Antibody Fv design against ribosomal protein uL29

The target was large ribosomal subunit protein uL29 from a Flavobacteriales bacterium.

Target sequence: MKPAVIREMTLEEVQDALMNERESLDKMRVQHAISPLENPLVLKEKKKDVARLLTELRSREEAQTEETVQEPAQQPAES

Starting Fv, numbered sequentially along each chain: VH: EVKLHQSGAELVNPGASVKISCKAPGYSFLKSAMEWVKQRPGHGLEWIGEIYPKINVSNYNEKFKDKATFTADTSSNTAYMQLSSLTSDDSAVYYCAKNNLKYWGQGTTVTVSS VL: DIELTQSPSSMYASLGERVTITCKASQDIGEYLNWFQQKPGKSPKTLIYHADKLMDGVPSRFSGSGSGQDYSLIISSLEFEDMGIYYCLQSASAQSTFGGGTKLELK

Co-folded model of the target and the binder:
């Protein structure tokens, strides 16, 4: 998955993709331990996709926190 | 600003497990990863990994993949790190942090008796 | 893993002096680099995020710069309270890594 494609995704799409790719990677790693894959480059490419999605998610999280939410000076007491 | 509160110091036996908690404010818990950092005396800082509580996805440093396990409880806004099969090399101060390490907890000292 | 090499590992500086600490990455990290200060017995405190962005409440004498593989933390005029250990961290890859640290001491 190309970084440019990831940058055009919504935050929810990045999150969903990360969930799916992490799950796929975990299944693939279990399968590899039981019966080694013929082409281990598939595992390496999946790790790269997970890494790209994580980098994008971290960037989106930084952008959110740069827009500091000013909380009210006082909050109602809870009963 | 995000204030993080960690559980207290732990003294544990070799081979045991320990679970460290880190509580975040409810308005921030799901908005970013909770990250974990190790500091042994004289060894600087080591990144252990992170968990994204909203989607329950963990990403571990390969060095710690068989040592640390992350969980998160959204109802209490608390993340946990469990360290297993403890040895003296696990004796350290452990920090939680959020928002790409912008905000840090106070640290939890783990001492493994040898 | 992306390695970060901090220089110097330790240094002495005088009050009012301009201090520069560098962090060199083994590959391009796209400005995904943070700087931290740690004083004895305290948690690390974030000074700079995303290479050059100052955290709220950090004195303006601190600044960050750099791109690609080469990054710097600059203290324009050293004050006594600036003593401690400084770390860089990259978050460009899935495996975040810290630099080895720079201990800053008063001359």

All structures and binding outcomes described here were computed predictions, not measurements.

The first variant changed heavy-chain Tyr52 to Phe, and predicted binding was stronger. The starting Fv could not be placed reliably on the target, whereas Phe52, in CDR-H2, now lay against target Leu18, Leu54 and Leu57. Removing the hydroxyl plausibly made the ring a better match for this hydrophobic helical surface. This became the working design.

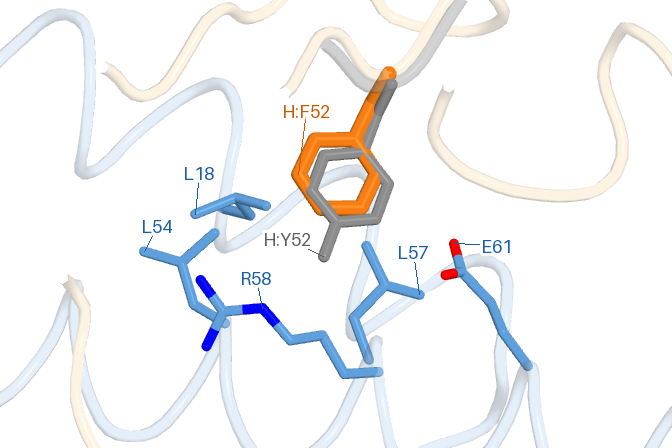
Heavy-chain Tyr52 to Phe, with the old side chain in gray, the new one in orange, and target residues including Leu18, Leu54 and Leu57 in blue. Here and below, any dashes link polar atoms that lie close in one sampled model; the discussion ignores those that don't recur across predictions.

Heavy-chain Ser32 to His, combined with light-chain Ser93 to Trp and Ser96 to Ile, strengthened predicted binding. In CDR-H1, His32 kept the serine's packing against target Glu61 and added hydrogen bonds to that residue's backbone and to target Thr65. In CDR-L3, Ile96 packed against target Arg58, which serine had only grazed, while Trp93 retained a backbone hydrogen bond to it. Among other shifts, heavy-chain Lys102 traded a hydrogen bond to the backbone of target Glu62 for a salt bridge. No single substitution could be credited, and all three were carried forward.

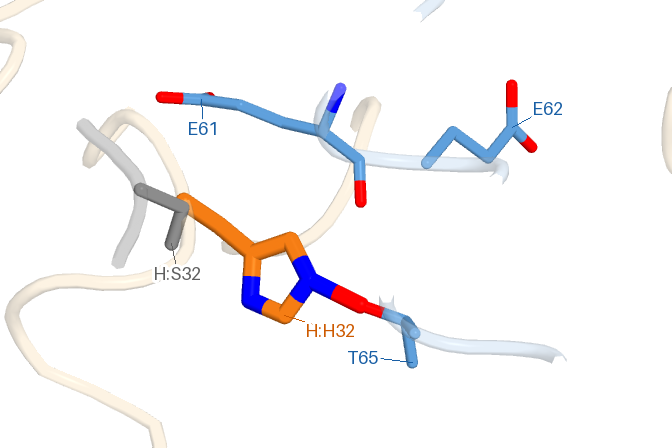
Heavy-chain Ser32 to His, beside target Glu61, Glu62 and Thr65.

Returning heavy-chain Phe52 to Tyr made predicted binding much weaker. Phe52 had rested on target Leu54, Leu57 and Glu61, and the variant had no dependable binding position. Since only a hydroxyl was added, a polar group at the ring's tip appeared unfavorable here.

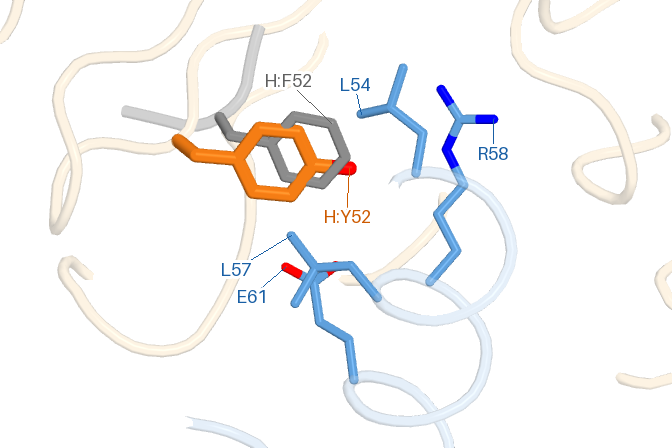
Heavy-chain Phe52 to Tyr, with target Leu54, Leu57, Arg58 and Glu61.

With heavy-chain Lys31 to Asn and Phe52 to Lys, plus light-chain Ala94 to Trp, predicted binding was far weaker. No reliable complex emerged. Lys31 had been marginal to the interface, so likelier causes were a charge placed against the target's leucines or a large ring where Ala94 had fitted against target Ala51.

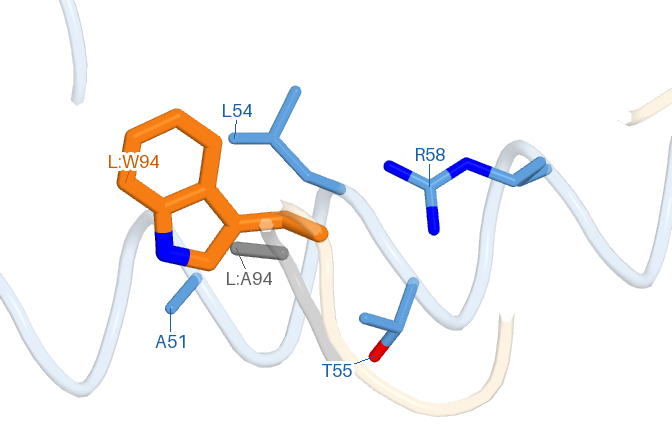
Light-chain Ala94 to Trp, laid onto the earlier design's pose near target Ala51, Leu54, Thr55 and Arg58.

The next variant combined heavy-chain His32 to Arg and Phe52 to His with light-chain Trp93 to Gln, and was predicted to bind much more weakly. Its placement was uncertain. Losing the His32 hydrogen bonds to target Glu61 and Thr65, or presenting a more polar ring to the leucines, could each have contributed.

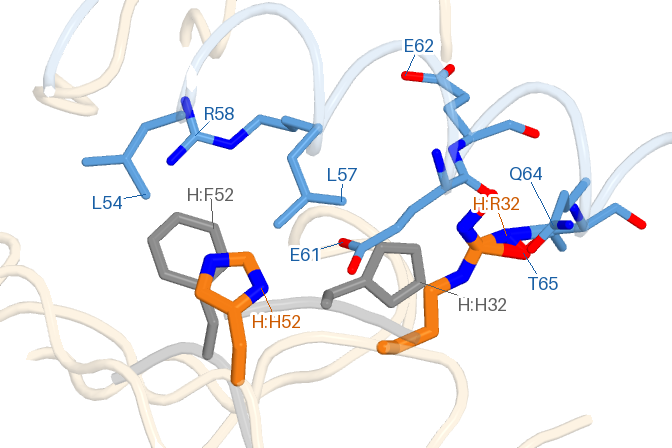
Heavy-chain His32 to Arg and Phe52 to His, with target Leu54, Leu57, Glu61 and Thr65.

Changing heavy-chain Phe52 to Met and Asn59 to Pro, along with light-chain Ile96 to Tyr, greatly weakened predicted binding. Phe52 and Asn59 had both touched target Leu54, and Ile96 had met target Arg58, but the new contacts could not be trusted. Methionine lacks a flat ring, proline constrains the backbone and tyrosine needs more room, any of which might have disturbed the fit.

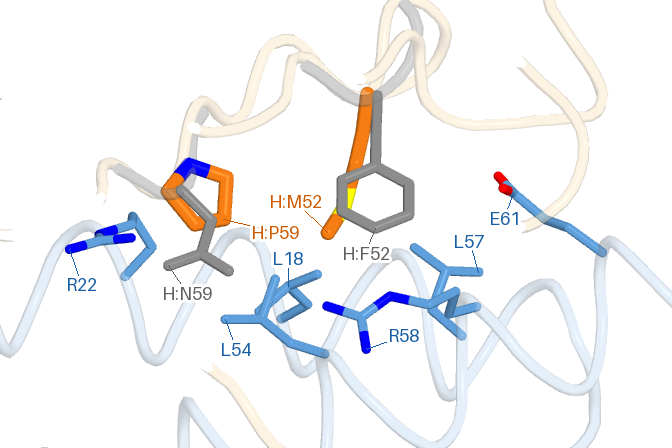
Heavy-chain Phe52 to Met and Asn59 to Pro, laid onto the earlier design's pose near target Leu18, Arg22, Leu54 and Leu57.

Heavy-chain Lys54 to Ser and Asn100 to His, together with light-chain Ala92 to His, gave much weaker predicted binding. The Fv found no convincing position. Lys54 and Ala92 had only brushed the target, while Asn100 in CDR-H3 had hydrogen-bonded to target Glu62. Disruption of that bond was one possible cause, and crowding by either histidine was another.

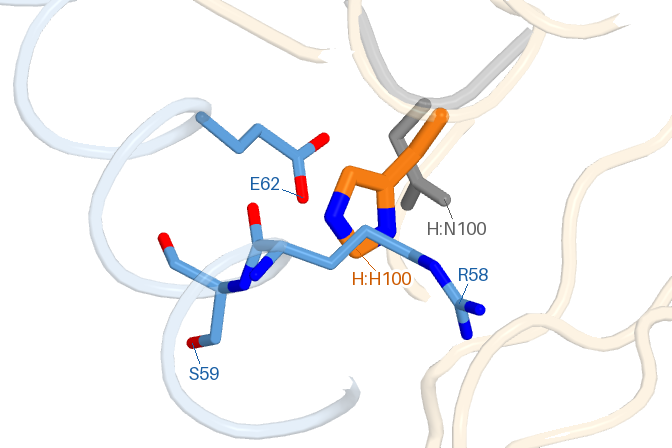
Heavy-chain Asn100 to His, laid onto the earlier design's pose near target Arg58, Ser59 and Glu62.

For heavy-chain His32 to Asp and Phe52 to Tyr with light-chain Trp93 to Ser, predicted binding was weaker. Asp32 still touched target Glu61 but lacked the histidine's hydrogen bonds, and probably suffered from placing like charges together. Heavy-chain Ala33 also lost its backbone bond to that glutamate. Ser93 kept the backbone bond to target Arg58, and Tyr52 made the same contacts as phenylalanine, so tyrosine could be accommodated in this combination.

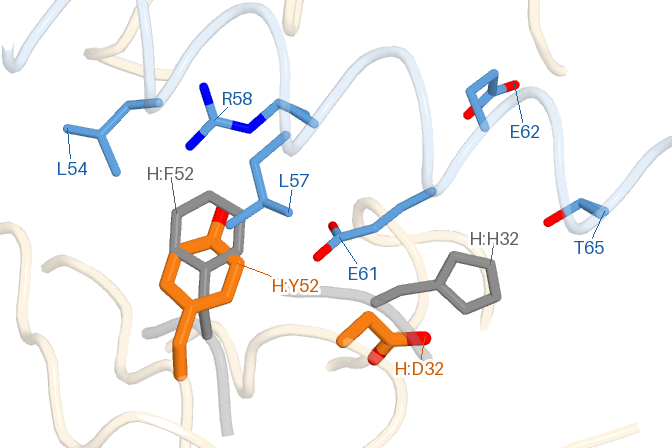
Heavy-chain Phe52 to Tyr and His32 to Asp, with target Leu54, Leu57, Glu61 and Thr65.

A variant carrying heavy-chain Phe52 to Met with light-chain Ser91 to Asp and Ile96 to Asp had far weaker predicted binding. Both light-chain positions had contacted target Arg58, yet offering it acidic partners produced no well-defined complex. Burying carboxylates may have cost more than it returned, although the loss of Phe52 confounded that reading.

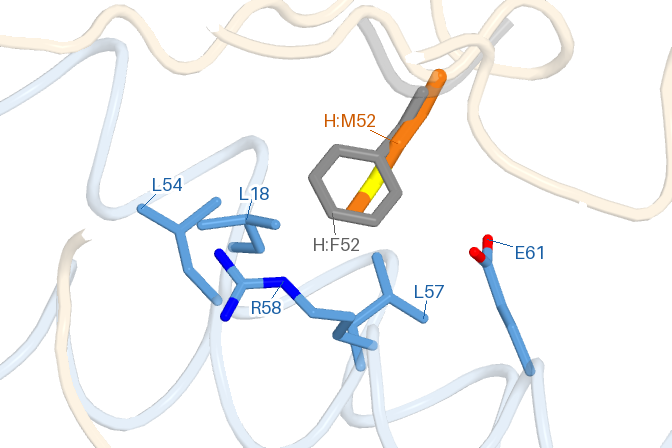
Heavy-chain Phe52 to Met, laid onto the earlier design's pose near target Leu18, Leu54, Leu57 and Arg58.

On its own, heavy-chain Val57 to Ile made predicted binding stronger. This CDR-H2 position lay against target Leu18, Met19 and Arg22 both before and after. With the partners unchanged, the extra carbon presumably filled the same largely nonpolar patch more completely. Ile57 joined the working design.

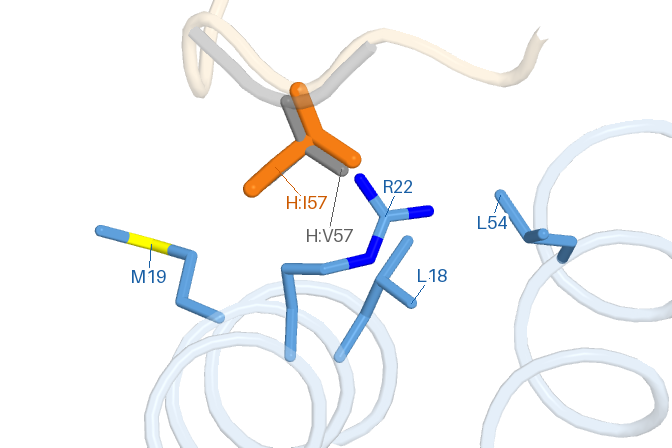
Heavy-chain Val57 to Ile, beside target Leu18, Met19 and Arg22.

When heavy-chain Asn99 was changed to Tyr, predicted binding became much weaker. The asparagine, in CDR-H3, had made only glancing contact with target Glu62 and Thr65, and the variant could not be positioned with confidence. Such light contacts did not explain the loss, though the ring may have crowded the interface or reshaped the loop.

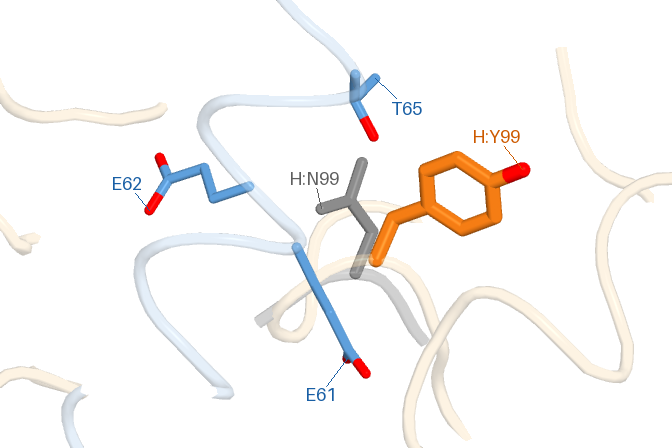
Heavy-chain Asn99 to Tyr, with target Glu61, Glu62 and Thr65.

Heavy-chain His32 to Arg, accompanied by light-chain Tyr32 to Thr and Ala92 to Ser, sharply weakened predicted binding. The arginine hydrogen-bonded to the backbone of target Arg58 and Arg60, replacing the histidine's bonds to target Glu61 and Thr65. In CDR-L1, Thr32 made no consistent contact where tyrosine had bonded to target Ser59. The heavy-chain Lys102 salt bridge and the light-chain Ser91 backbone bond to target Arg58 also disappeared, suggesting a disturbance across the polar part of the site.

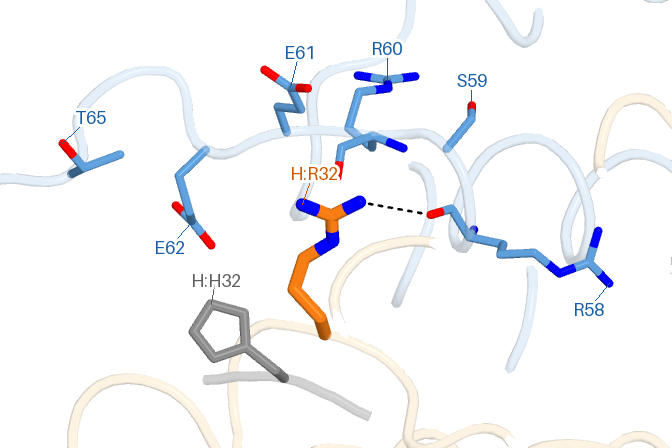
Heavy-chain His32 to Arg, with target Arg58, Arg60, Glu61 and Thr65.

Combining heavy-chain Phe52 to Leu and Ile55 to Thr with light-chain Ala94 to Tyr left predicted binding far weaker. The arrangement of the complex was unresolved. Ile55 had covered target Gln15, Leu18 and Met19, so both heavy-chain substitutions reduced the nonpolar surface facing the leucines. That loss, or the added bulk beside target Ala51, may have been responsible.

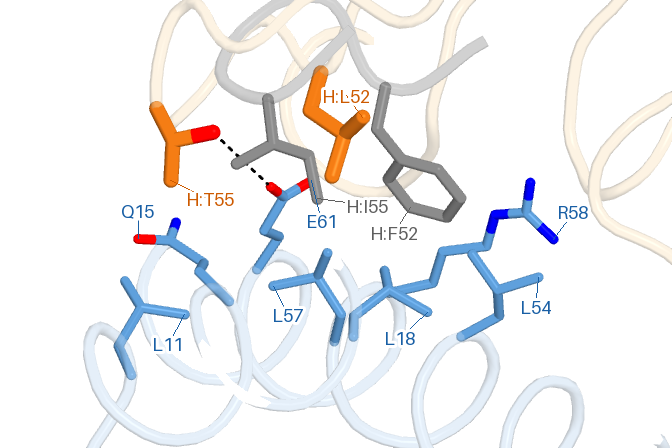
Heavy-chain Phe52 to Leu and Ile55 to Thr, with target Gln15, Leu18, Leu54 and Leu57.

The single substitution of heavy-chain Asn59 to Tyr gave much weaker predicted binding. Both side chains packed against target Leu54, and heavy-chain Phe52 even gained contact with target Arg58. The contacts did not account for this result.

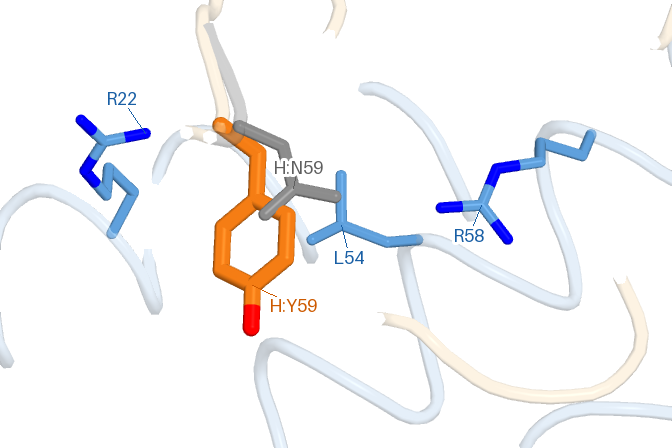
Heavy-chain Asn59 to Tyr, beside target Arg22, Leu54 and Arg58.

With light-chain Tyr32 to Lys, Ala92 to Gly and Ala94 to Ser, predicted binding was stronger. Lys32 preserved the hydrogen bond to target Ser59 without the ring's packing, and Gly92, like alanine, scarcely reached target Thr55. Ser94 kept the contacts with target Ala51 and Arg58, adding packing against Leu54 and a backbone hydrogen bond to Thr55. Elsewhere, heavy-chain Phe52 gained packing against target Arg58, and light-chain His50 against target Glu62. Small residues may have let CDR-L3 settle closer to the helix, but the effects were not separated. All three entered the working design.

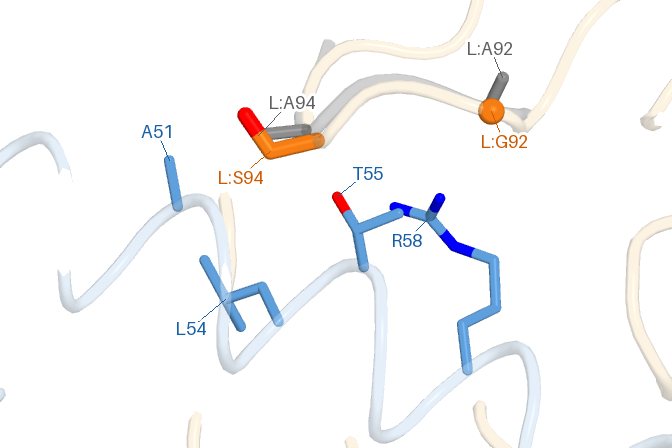
Light-chain Ala94 to Ser and Ala92 to Gly, with target Ala51, Leu54, Thr55 and Arg58.

Changing heavy-chain Phe52 to Asn weakened predicted binding. Asparagine formed a hydrogen bond to target Glu61 but gave up the ring's packing across target Leu54, Leu57, Arg58 and Glu61. Heavy-chain Ala33 and light-chain His50 also lost their hydrogen bonds to the target. The gains, including a salt bridge from heavy-chain Lys102 to target Glu66, apparently could not compensate.

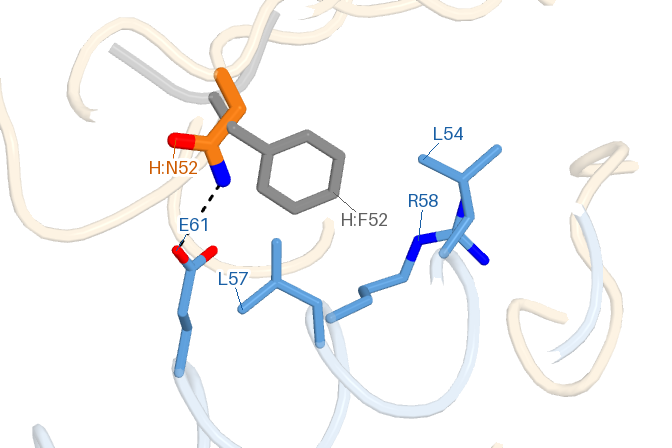
Heavy-chain Phe52 to Asn, with target Leu54, Leu57, Arg58 and Glu61.

After heavy-chain Asn100 was changed to Glu, predicted binding was weaker. The asparagine had bonded to target Glu62, whereas the glutamate lay against target Arg58 and Ser59, plausibly repelled by the like charge on Glu62. Hydrogen bonds from light-chain His50 to target Glu62 and from heavy-chain His32 to target Glu61 were lost as well.

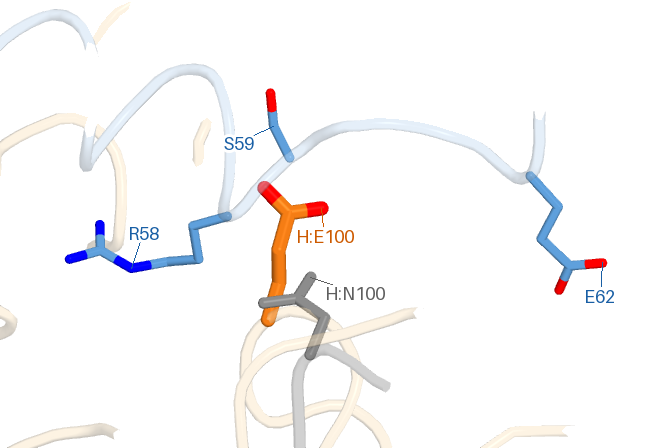
Heavy-chain Asn100 to Glu, beside target Arg58, Ser59 and Glu62.

The best design overall carried heavy-chain Ser32 to His, Tyr52 to Phe and Val57 to Ile, with light-chain Tyr32 to Lys, Ala92 to Gly, Ser93 to Trp, Ala94 to Ser and Ser96 to Ile. Its interface was modelled with confidence, and its predicted binding was far stronger than that of the starting Fv.

Final sequence: VH: EVKLHQSGAELVNPGASVKISCKAPGYSFLKHAMEWVKQRPGHGLEWIGEIFPKINISNYNEKFKDKATFTADTSSNTAYMQLSSLTSDDSAVYYCAKNNLKYWGQGTTVTVSS VL: DIELTQSPSSMYASLGERVTITCKASQDIGEKLNWFQQKPGKSPKTLIYHADKLMDGVPSRFSGSGSGQDYSLIISSLEFEDMGIYYCLQSGWSQITFGGGTKLELK

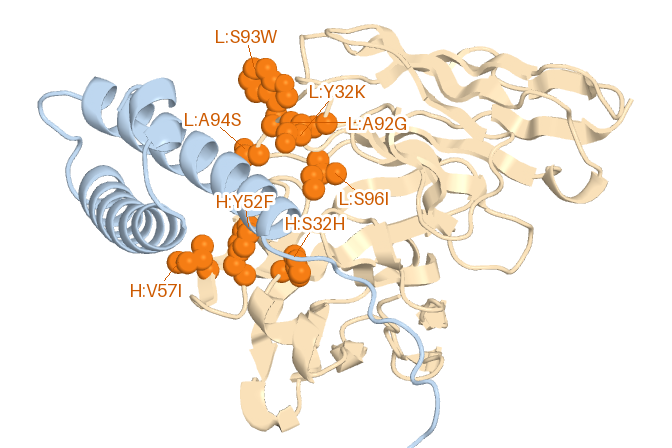
The whole final complex, with the target in pale blue, the binder in pale orange and the side chains that differ from the start as orange spheres.

The predictions favored a hydrophobic CDR-H2 over target Leu18, Met19, Leu54 and Leu57. Phenylalanine at heavy-chain 52 was the clearest preference, since every variant replacing it had weaker predicted binding, although only Tyr and Asn were tried alone. Isoleucine was preferred to valine at heavy-chain 57, with heavy-chain Ile55 covering the same patch.

Around target Arg58, the favored arrangement combined a salt bridge from heavy-chain Glu50, packing from light-chain Ile96 and backbone hydrogen bonds from light-chain 91, 93 and 94, with small residues at light-chain 92 and 94. Target Glu61 and Glu62 were best met by hydrogen-bond donors and positive charge, supplied by heavy-chain His32, Asn100, Lys102 and the Ala33 backbone, and by light-chain His50. Target Ser59 was reached by a long donor, Lys or Tyr, at light-chain 32.

Single substitutions argued against polar groups at heavy-chain 52, tyrosine at heavy-chain 59 or 99, and glutamate at heavy-chain 100. With less certainty, because they appeared only in combinations, the predictions also disfavored Arg or Asp at heavy-chain 32, acidic residues at light-chain 91 and 96, and large aromatic side chains at light-chain 94.